# Reshaping a nanobody against a YCII-related protein

The target is a YCII-related domain-containing protein from Chryseolinea.

Target sequence: MDKKYFVMKLIPPRADFALTMSDAERNVMLQHIEYWKPSLENGKLLVYGPVLDPKGVWGLAIVCVESEDEARALMSKDPALTINTYEMYPMRASVKQ

Starting nanobody, numbered sequentially along the chain: QVQLVESGGGLVQAGGSLRLSCAASGLTDTIDILGWFRQAPGKEREFVAAITSVGGTMYADSVKGRFTISRDNSKNTQYLQMNSLKPEDTAVYYCAAFDLLPGLGAYLKRYWGQGTQVTVSS

Structure prediction before any mutation:
């Protein structure tokens, strides 16, 4: 089966979000971290983490899945969407064996 | 365990300059983001400036062009050069450190200093 790769950009509601989260916002992002743990463990999530961009920290995820529908399902169920937005793009990837 | 100690605060006339320092101890690794926040009486703590471990900087609009943040990773020390000070800059300035864990934009380890008073007289 062909594997498909998608890059996901989690865009915060403001540029300094990572540094200035309220308690309520922080609780949502903890749920977001818990949401992605199974995908990290099963190998569908290859890389994720905050990007230390001087214009503001944002979130990166790279997934390896069987279809675009699967990628969108993973993205759309993320609790972070209550306060953040996602962009998702197909990508070609060379991964370490 | 992690302790942040600010120094360099004080009283200065409008138009003057101050340099704040913050030394971190109890750290085993280079901290991802170091920064400064400030809190004026009756107001919420607000972001001032931050610097990443690779030198990327971020500033609040109210201080851009007047304040400069820098860091020395070998000493886990950060500095805030404050020029062209205004009475509205009067606040307690807090050193902050953020050790980001894997996760999209989440913070799990955040450290605060005790604060240093900056007072700008007219």
């Amino acid at each position: 089966m062909d594997k498909k790769y998608f890059v996901m950009k989690l865009i915060p509601p403001r540029a300094d979000f990572a540094l200035t989260m309220s308690d309520a916002e922080r609780n949502v992002m903890l749920q977001h971290i818990e949401y992605w743990k199974p995908s990290l463990e099963n190998g569908k999530l290859l890389v994720y983490g905050p990007v230390l961009d001087p214009k503001g920290v944002w979130g990166l995820a790279i997934v390896c899945v069987e279809s675009e529908d699967e990628a969108r399902a993973l993205m759309s169920k993320d609790p972070a969407l209550t306060i953040n937005t996602y962009e998702m793009y197909p990508m070609r990837a060379s991964v370490k064996q | 365990q992690v302790q942040l100690v600010e120094s360099g605060g004080g009283l200065v006339q409008a138009g003057g300059s101050l340099r704040l320092s913050c030394a971190a101890s109890g750290l085993t690794d280079t901290i991802d983001i170091l920064g400064w926040f400030r809190q004026a009486p009756g107001k919420e703590r607000e972001f001032v400036a931050a610097i990443t471990s690779v030198g990327g900087t971020m500033y609040a609009d109210s201080v851009k062009g007047r304040f400069t943040i820098s860091r020395d990773n070998s000493k886990n020390t950060q500095y805030l050069q404050m020029n062209s000070l205004k009475p509205e800059d009067t606040a307690v300035y807090y050193c902050a450190a953020f050790d980001l864990l894997p996760g999209l934009g989440a913070y799990l380890k955040r450290y605060w200093g005790q604060g240093t008073q900056v007072t700008v007289s007219s």

Nothing here has been measured in the lab; all structures and effects on binding are computer predictions.

## 1. What happens with phenylalanine in place of the nanobody's Thr57, isoleucine in place of Leu108 and glutamine in place of Lys109?

The modelled interaction hardly changes, so the starting design remains the baseline, the best design so far. In the CDR3 loop, position 108 keeps its backbone hydrogen bond to target Arg26. Before and after, positions 57 and 109 only graze target Pro54 and Arg26 respectively, which may be why their chemistry matters little.

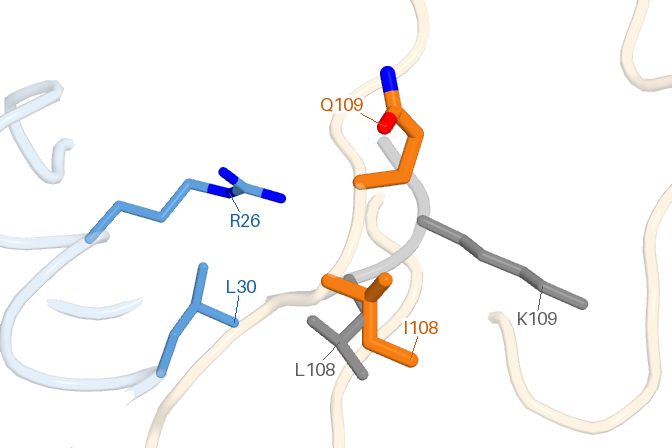
Isoleucine in place of Leu108 and glutamine in place of Lys109, with old side chains gray, new ones orange, and target Arg26 and Leu30 blue. Here and below, any dashes link polar atoms that lie close in one sampled model; some don't hold up in repeat predictions, and the text doesn't count them.

## 2. How about serine in place of Ala50, tryptophan in place of Phe98 and isoleucine in place of Leu100?

Predicted binding stays level, and the baseline stands. Trp98 still rests against target Leu19 and adds a hydrogen bond to its backbone, as does binder Arg110. Ile100 reaches target Leu52 as well as Pro50. However, binder Leu104 loses target Leu60 and Tyr86, so gains and losses may cancel.

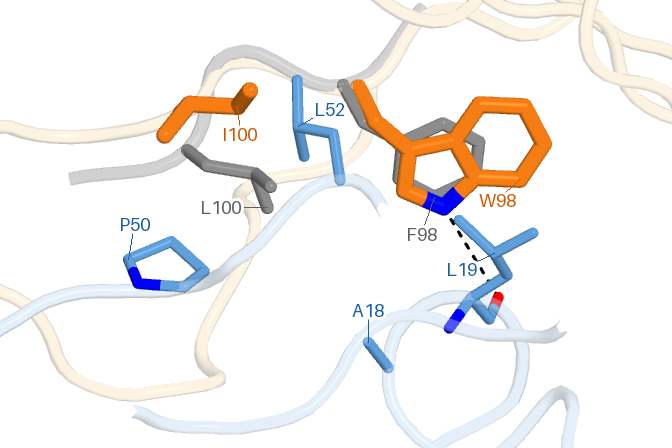
Isoleucine in place of Leu100 and tryptophan in place of Phe98, beside target Leu19, Pro50 and Leu52.

## 3. What comes of isoleucine in place of Thr52 and phenylalanine in place of Tyr107?

The modelled interaction gets stronger, and both substitutions enter the baseline. In CDR2, binder Ile52 keeps threonine's contact with target Leu52 and extends to Pro54. Tyr107 only brushes the target, whereas Phe107 settles against its Ala18 and makes a backbone hydrogen bond to its Arg26.

Each substitution removes a hydroxyl, which plausibly suits these nonpolar neighbors, though neither can take sole credit. Elsewhere, binder Leu101 picks up target Ile33, while the binder's own Ile33 loses target Leu52.

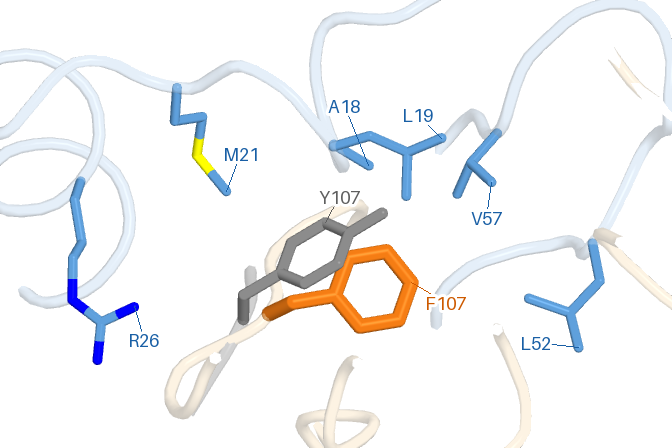
Phenylalanine in place of Tyr107, with target Ala18, Met21 and Arg26.

## 4. What about valine in place of Gly56, glutamate in place of Leu108 and glutamine in place of Arg110?

This is a poorer predicted binder and is set aside. Glutamate might seem a natural partner for target Arg26, and removing Arg110 takes away a nearby like charge. Yet Glu108 loses leucine's backbone hydrogen bond and its packing against target Arg26 and Leu30, while Gln110 gives up a hydrogen bond to the backbone of target Met21. These losses seem to outweigh Val56's closer fit with target Pro54.

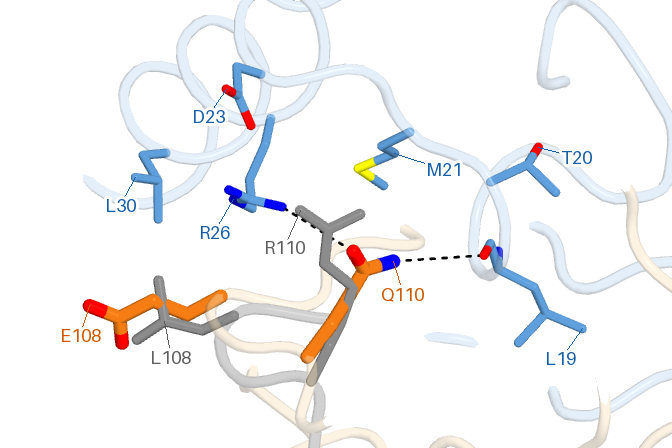
Glutamine in place of Arg110 and glutamate in place of Leu108, near target Met21, Arg26 and Leu30.

## 5. How do leucine in place of Ile52, asparagine in place of Ser53 and alanine in place of Pro102 fare?

The combination is computed to be unfavorable and is dropped. The new leucine holds target Leu52 but misses Pro54, suggesting that side-chain shape matters alongside hydrophobicity. Asn53 loses serine's hydrogen bond to the backbone of target Leu52. Ala102 sits more firmly against target Tyr48, apparently without making up the difference.

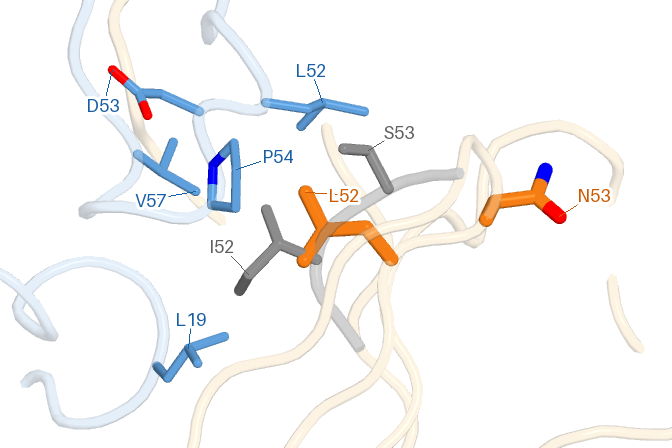
Leucine in place of Ile52 and asparagine in place of Ser53, beside target Leu52, Asp53 and Pro54.

## 6. What follows from threonine in place of Gly56 and isoleucine in place of Gly103?

The modelled interaction gets much weaker, so both glycines stay. The new side chains do find partners: Thr56 meets target Pro54, and Ile103 meets target Ile33 and Tyr48. But binder Ile52 loses target Leu52, and binder Leu101 loses target Ile33. Glycine permits backbone shapes that branched residues resist, so these substitutions may distort their loops.

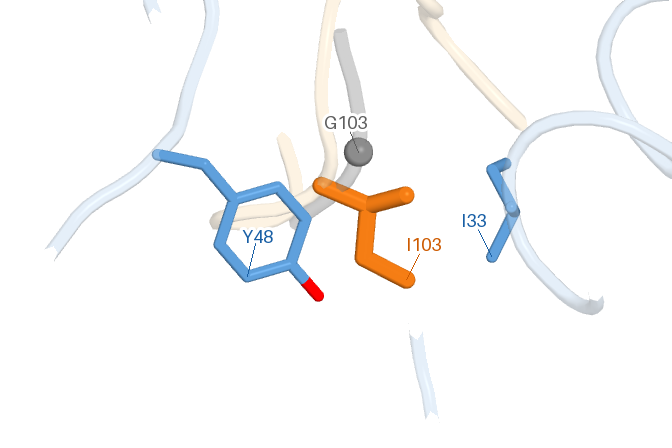
Isoleucine in place of Gly103, with target Ile33 and Tyr48.

## 7. What is the effect of aspartate in place of Ser53, leucine in place of Gly103 and tryptophan in place of Phe107?

The result is a poorer predicted binder, and the baseline holds. Asp53, like asparagine before it, loses the hydrogen bond to target Leu52. Trp107 keeps its backbone hydrogen bond but shifts its packing from target Ala18 to Arg26. Leu103 lies against target Ile33 and Tyr48, so extra contact at this position again accompanies a setback.

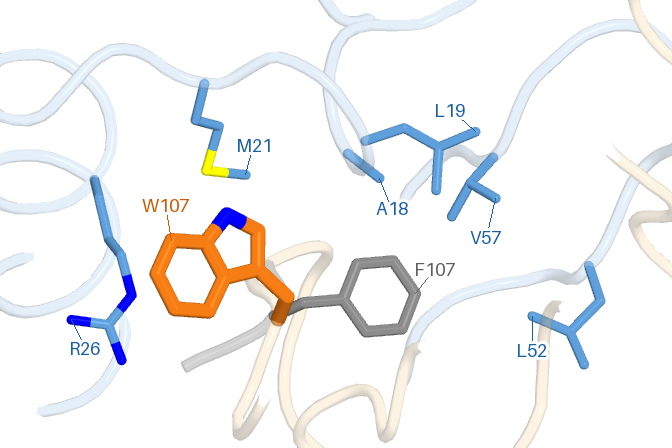
Tryptophan in place of Phe107, near target Ala18, Met21 and Arg26.

## 8. Where do serine in place of Leu101, proline in place of Leu104 and tyrosine in place of Leu108 lead?

This step is computed to be favorable and becomes the baseline. It gives up a surprising amount: Ser101 lets go of target Ile33, and Pro104 trades leucine's contacts with target Leu10, His32, Tyr48, Gly59 and Leu60 for Lys37.

In return, Tyr108 rests on target Met21 and keeps the backbone bond to Arg26. Binder Pro102 gains packing with target Pro50 and a backbone hydrogen bond to Tyr48, while binder Leu100 moves from target Pro50 to Val57. CDR3 appears to have reseated itself, perhaps helped by proline's rigidity.

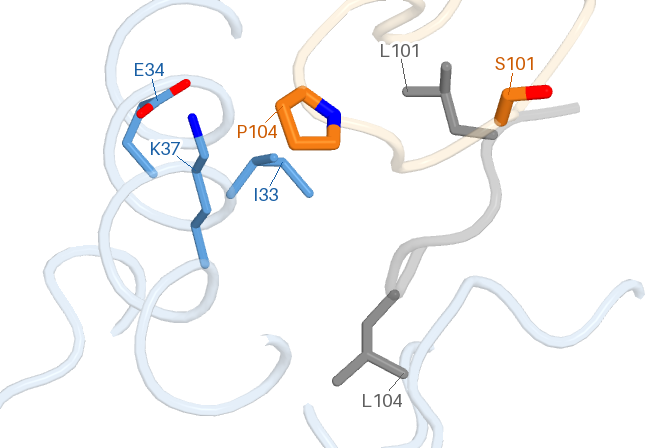
Proline in place of Leu104 and serine in place of Leu101, with the old binder laid onto the new pose near target Ile33, Glu34 and Lys37.

## 9. What happens with isoleucine in place of Thr30, leucine in place of Ile52 and valine in place of Pro102?

The modelled interaction weakens, and none is kept. Leucine at binder position 52 again misses target Pro54. Val102 stays against target Tyr48 and Pro50 but lacks the backbone hydrogen bond to Tyr48. Either loss could contribute, even though binder Leu100 regains target Pro50. Position 30 makes no lasting contact either way.

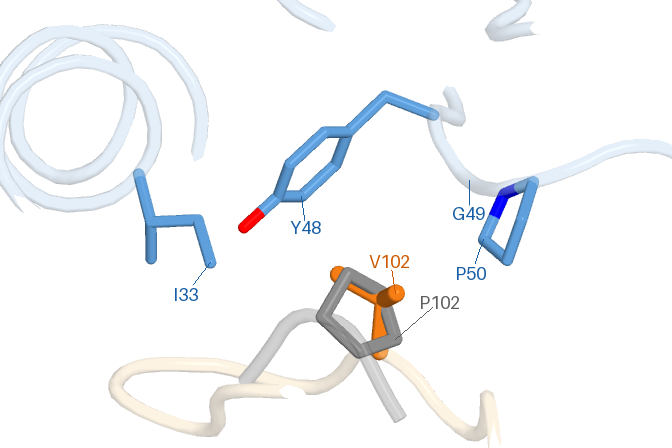
Valine in place of Pro102, beside target Ile33, Tyr48 and Pro50.

## 10. How about arginine in place of Pro104, tyrosine in place of Phe107 and phenylalanine in place of Tyr108?

The step is computed to be roughly neutral, leaving the baseline alone. By now Phe107 lies along the target's helical Arg26, Met29, Leu30 and Ile33; tyrosine instead touches target Met29, Ile33 and Pro50, while Phe108 covers target Met21, Arg26 and Met29. Arg104 loses target Lys37, and the backbone hydrogen bonds from binder positions 102, 107 and 108 disappear. The redistributed aromatic packing may compensate.

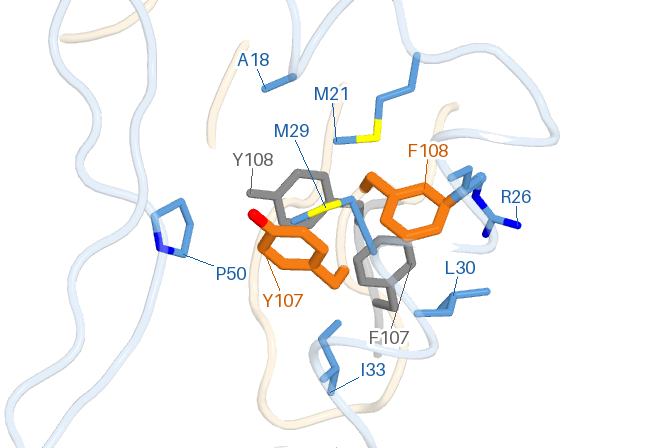
Tyrosine in place of Phe107 and phenylalanine in place of Tyr108, with target Met21, Met29, Ile33 and Pro50.

## 11. What if leucine in place of Val54 accompanies tyrosine in place of Phe107 and phenylalanine in place of Tyr108?

Predicted binding is again about the same, and nothing carries forward. Position 54 stays off the target. Tyr107 contacts target Leu30 and Ile33, and Phe108 once more covers target Met21, Arg26 and Met29. This surface seems to accept either arrangement of the two rings.

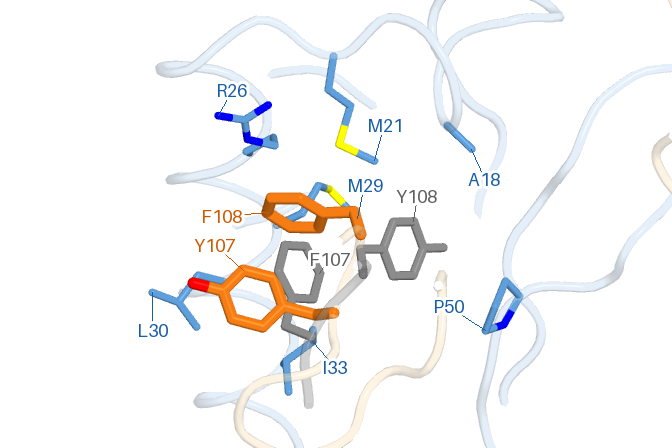
Tyrosine in place of Phe107 and phenylalanine in place of Tyr108, near target Met21, Arg26, Leu30 and Ile33.

## 12. How do arginine in place of Ser53 and threonine in place of Pro102 fare?

The pair is computed to be unfavorable and is discarded. Ser53 now only skims target Leu52 and Pro54, and arginine finds no stable partner. Thr102 loses the backbone hydrogen bond to target Tyr48 and merely grazes that residue and Pro50. Either substitution could be responsible.

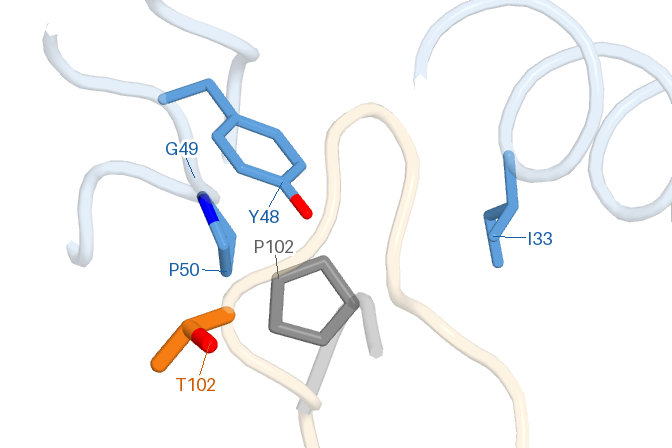
Threonine in place of Pro102, beside target Ile33, Tyr48 and Pro50.

## 13. What comes of arginine in place of Ile52, alanine in place of Gly56 and tyrosine in place of Pro102?

This is a far poorer predicted binder, so the baseline remains. The nanobody cannot be placed reliably on the target, leaving no new contacts to interpret. A charge beside the target's nonpolar Leu52 and Pro54, or a bulky ring crowding its Tyr48 and Pro50, could be to blame, but both are conjecture.

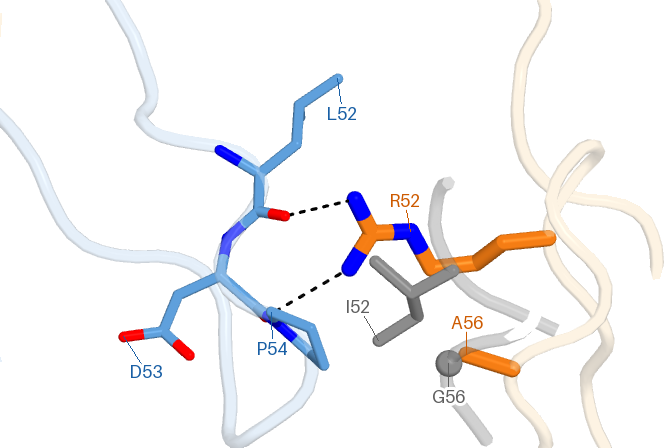
Arginine in place of Ile52 and alanine in place of Gly56, with target Leu52, Asp53 and Pro54.

## 14. What about leucine in place of Met58, threonine in place of Pro102 and glutamate in place of Gly105?

Together they give a better predicted binder, which becomes the baseline. Leu58 keeps methionine's contacts with target Ala15 and Asp16, and position 105 remains without a steady partner. Thr102 leaves target Tyr48 and Pro50 for Ile33, while binder Leu100 gains target Pro50 and binder Phe107 gains target Met21.

That added nonpolar packing may help, but the contacts single out no cause. Threonine also appears in step 12, so its effect may depend on the accompanying substitutions or be masked by them.

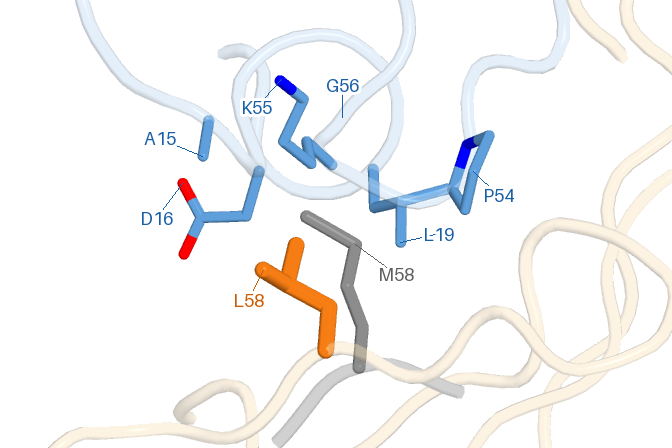
Leucine in place of Met58, near target Ala15, Asp16 and Leu19.

## 15. What follows from arginine in place of Ser53 and valine in place of Phe98?

The modelled interaction gets weaker, and neither is retained. Arg53 again fails to engage the target. Val98 still touches target Leu19, but probably covers it less fully than an aromatic ring. New contacts from binder Ile33, Ile52 and Arg110 to target Ala18, Gly56 and Leu19, respectively, do not rescue the design.

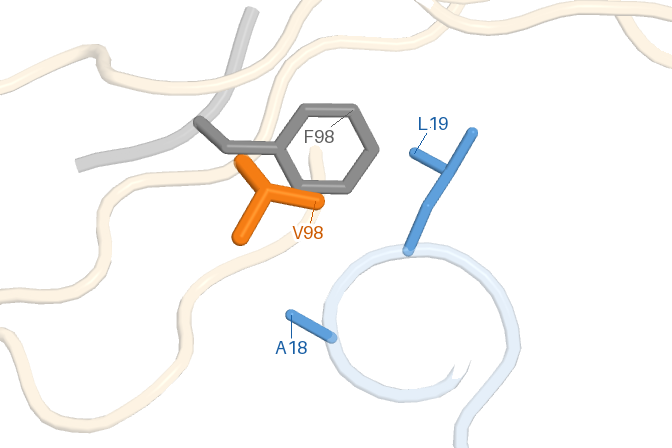
Valine in place of Phe98, beside target Ala18 and Leu19.

## 16. What is the effect of isoleucine in place of Thr30, valine in place of Phe98 and arginine in place of Lys109?

These substitutions are computed to be unfavorable, and the baseline is unchanged. Positions 30 and 109 make no lasting target contact, which casts suspicion on Val98, although it still meets target Leu19. Binder Thr102 also loses target Ile33. Hydrogen bonds gained from binder Arg110 to the backbones of target Leu19 and Met21 appear insufficient to compensate.

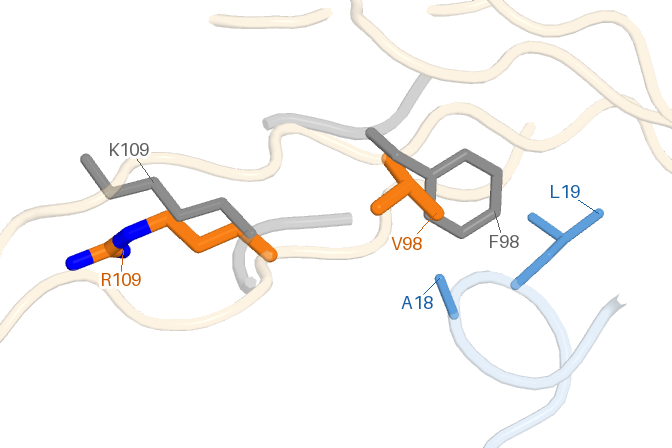
Valine in place of Phe98 and arginine in place of Lys109, with target Ala18 and Leu19.

## What does this target want from a binder?

The best design comes from step 14 and also carries the substitutions of steps 3 and 8. It is a far better predicted binder than the starting nanobody, with an interface modelled at moderate confidence.

Final sequence: QVQLVESGGGLVQAGGSLRLSCAASGLTDTIDILGWFRQAPGKEREFVAAIISVGGTLYADSVKGRFTISRDNSKNTQYLQMNSLKPEDTAVYYCAAFDLSTGPEAFYKRYWGQGTQVTVSS

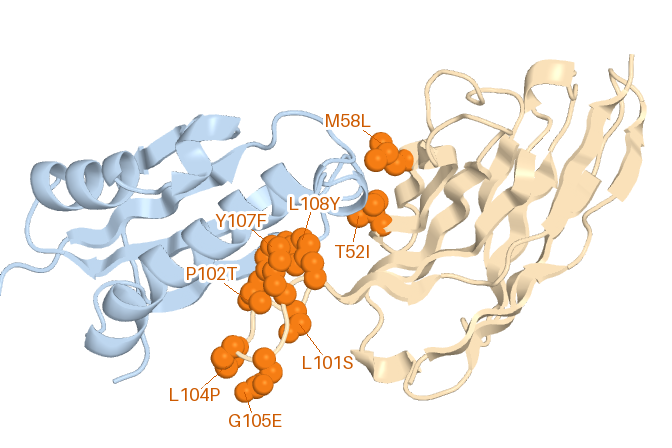
The final complex, with the target pale blue, the binder pale orange and side chains that differ from the start as orange spheres.

The predictions favor a largely nonpolar binding face. Binder Ile33, Phe37, Phe47 and Phe98 surround target Leu19, with a large aromatic apparently preferred at 98. Binder Ile52 spans target Leu52 and Pro54, Leu100 covers target Pro50 and Val57, and Leu58 rests on target Ala15 and Asp16. Aromatic residues at binder positions 107 and 108 cover target Met21 and the helical surface from Arg26 to Ile33, while making backbone hydrogen bonds to Arg26.

Because every step combines substitutions, the cautions are inferences. The predictions favor keeping the binder's Ser53, Gly56 and Gly103 small, since every design that enlarges one fares worse. They also argue against leucine or arginine at binder position 52, valine at 98, and glutamate at 108, where packing seems more useful than a charge opposite to that of target Arg26.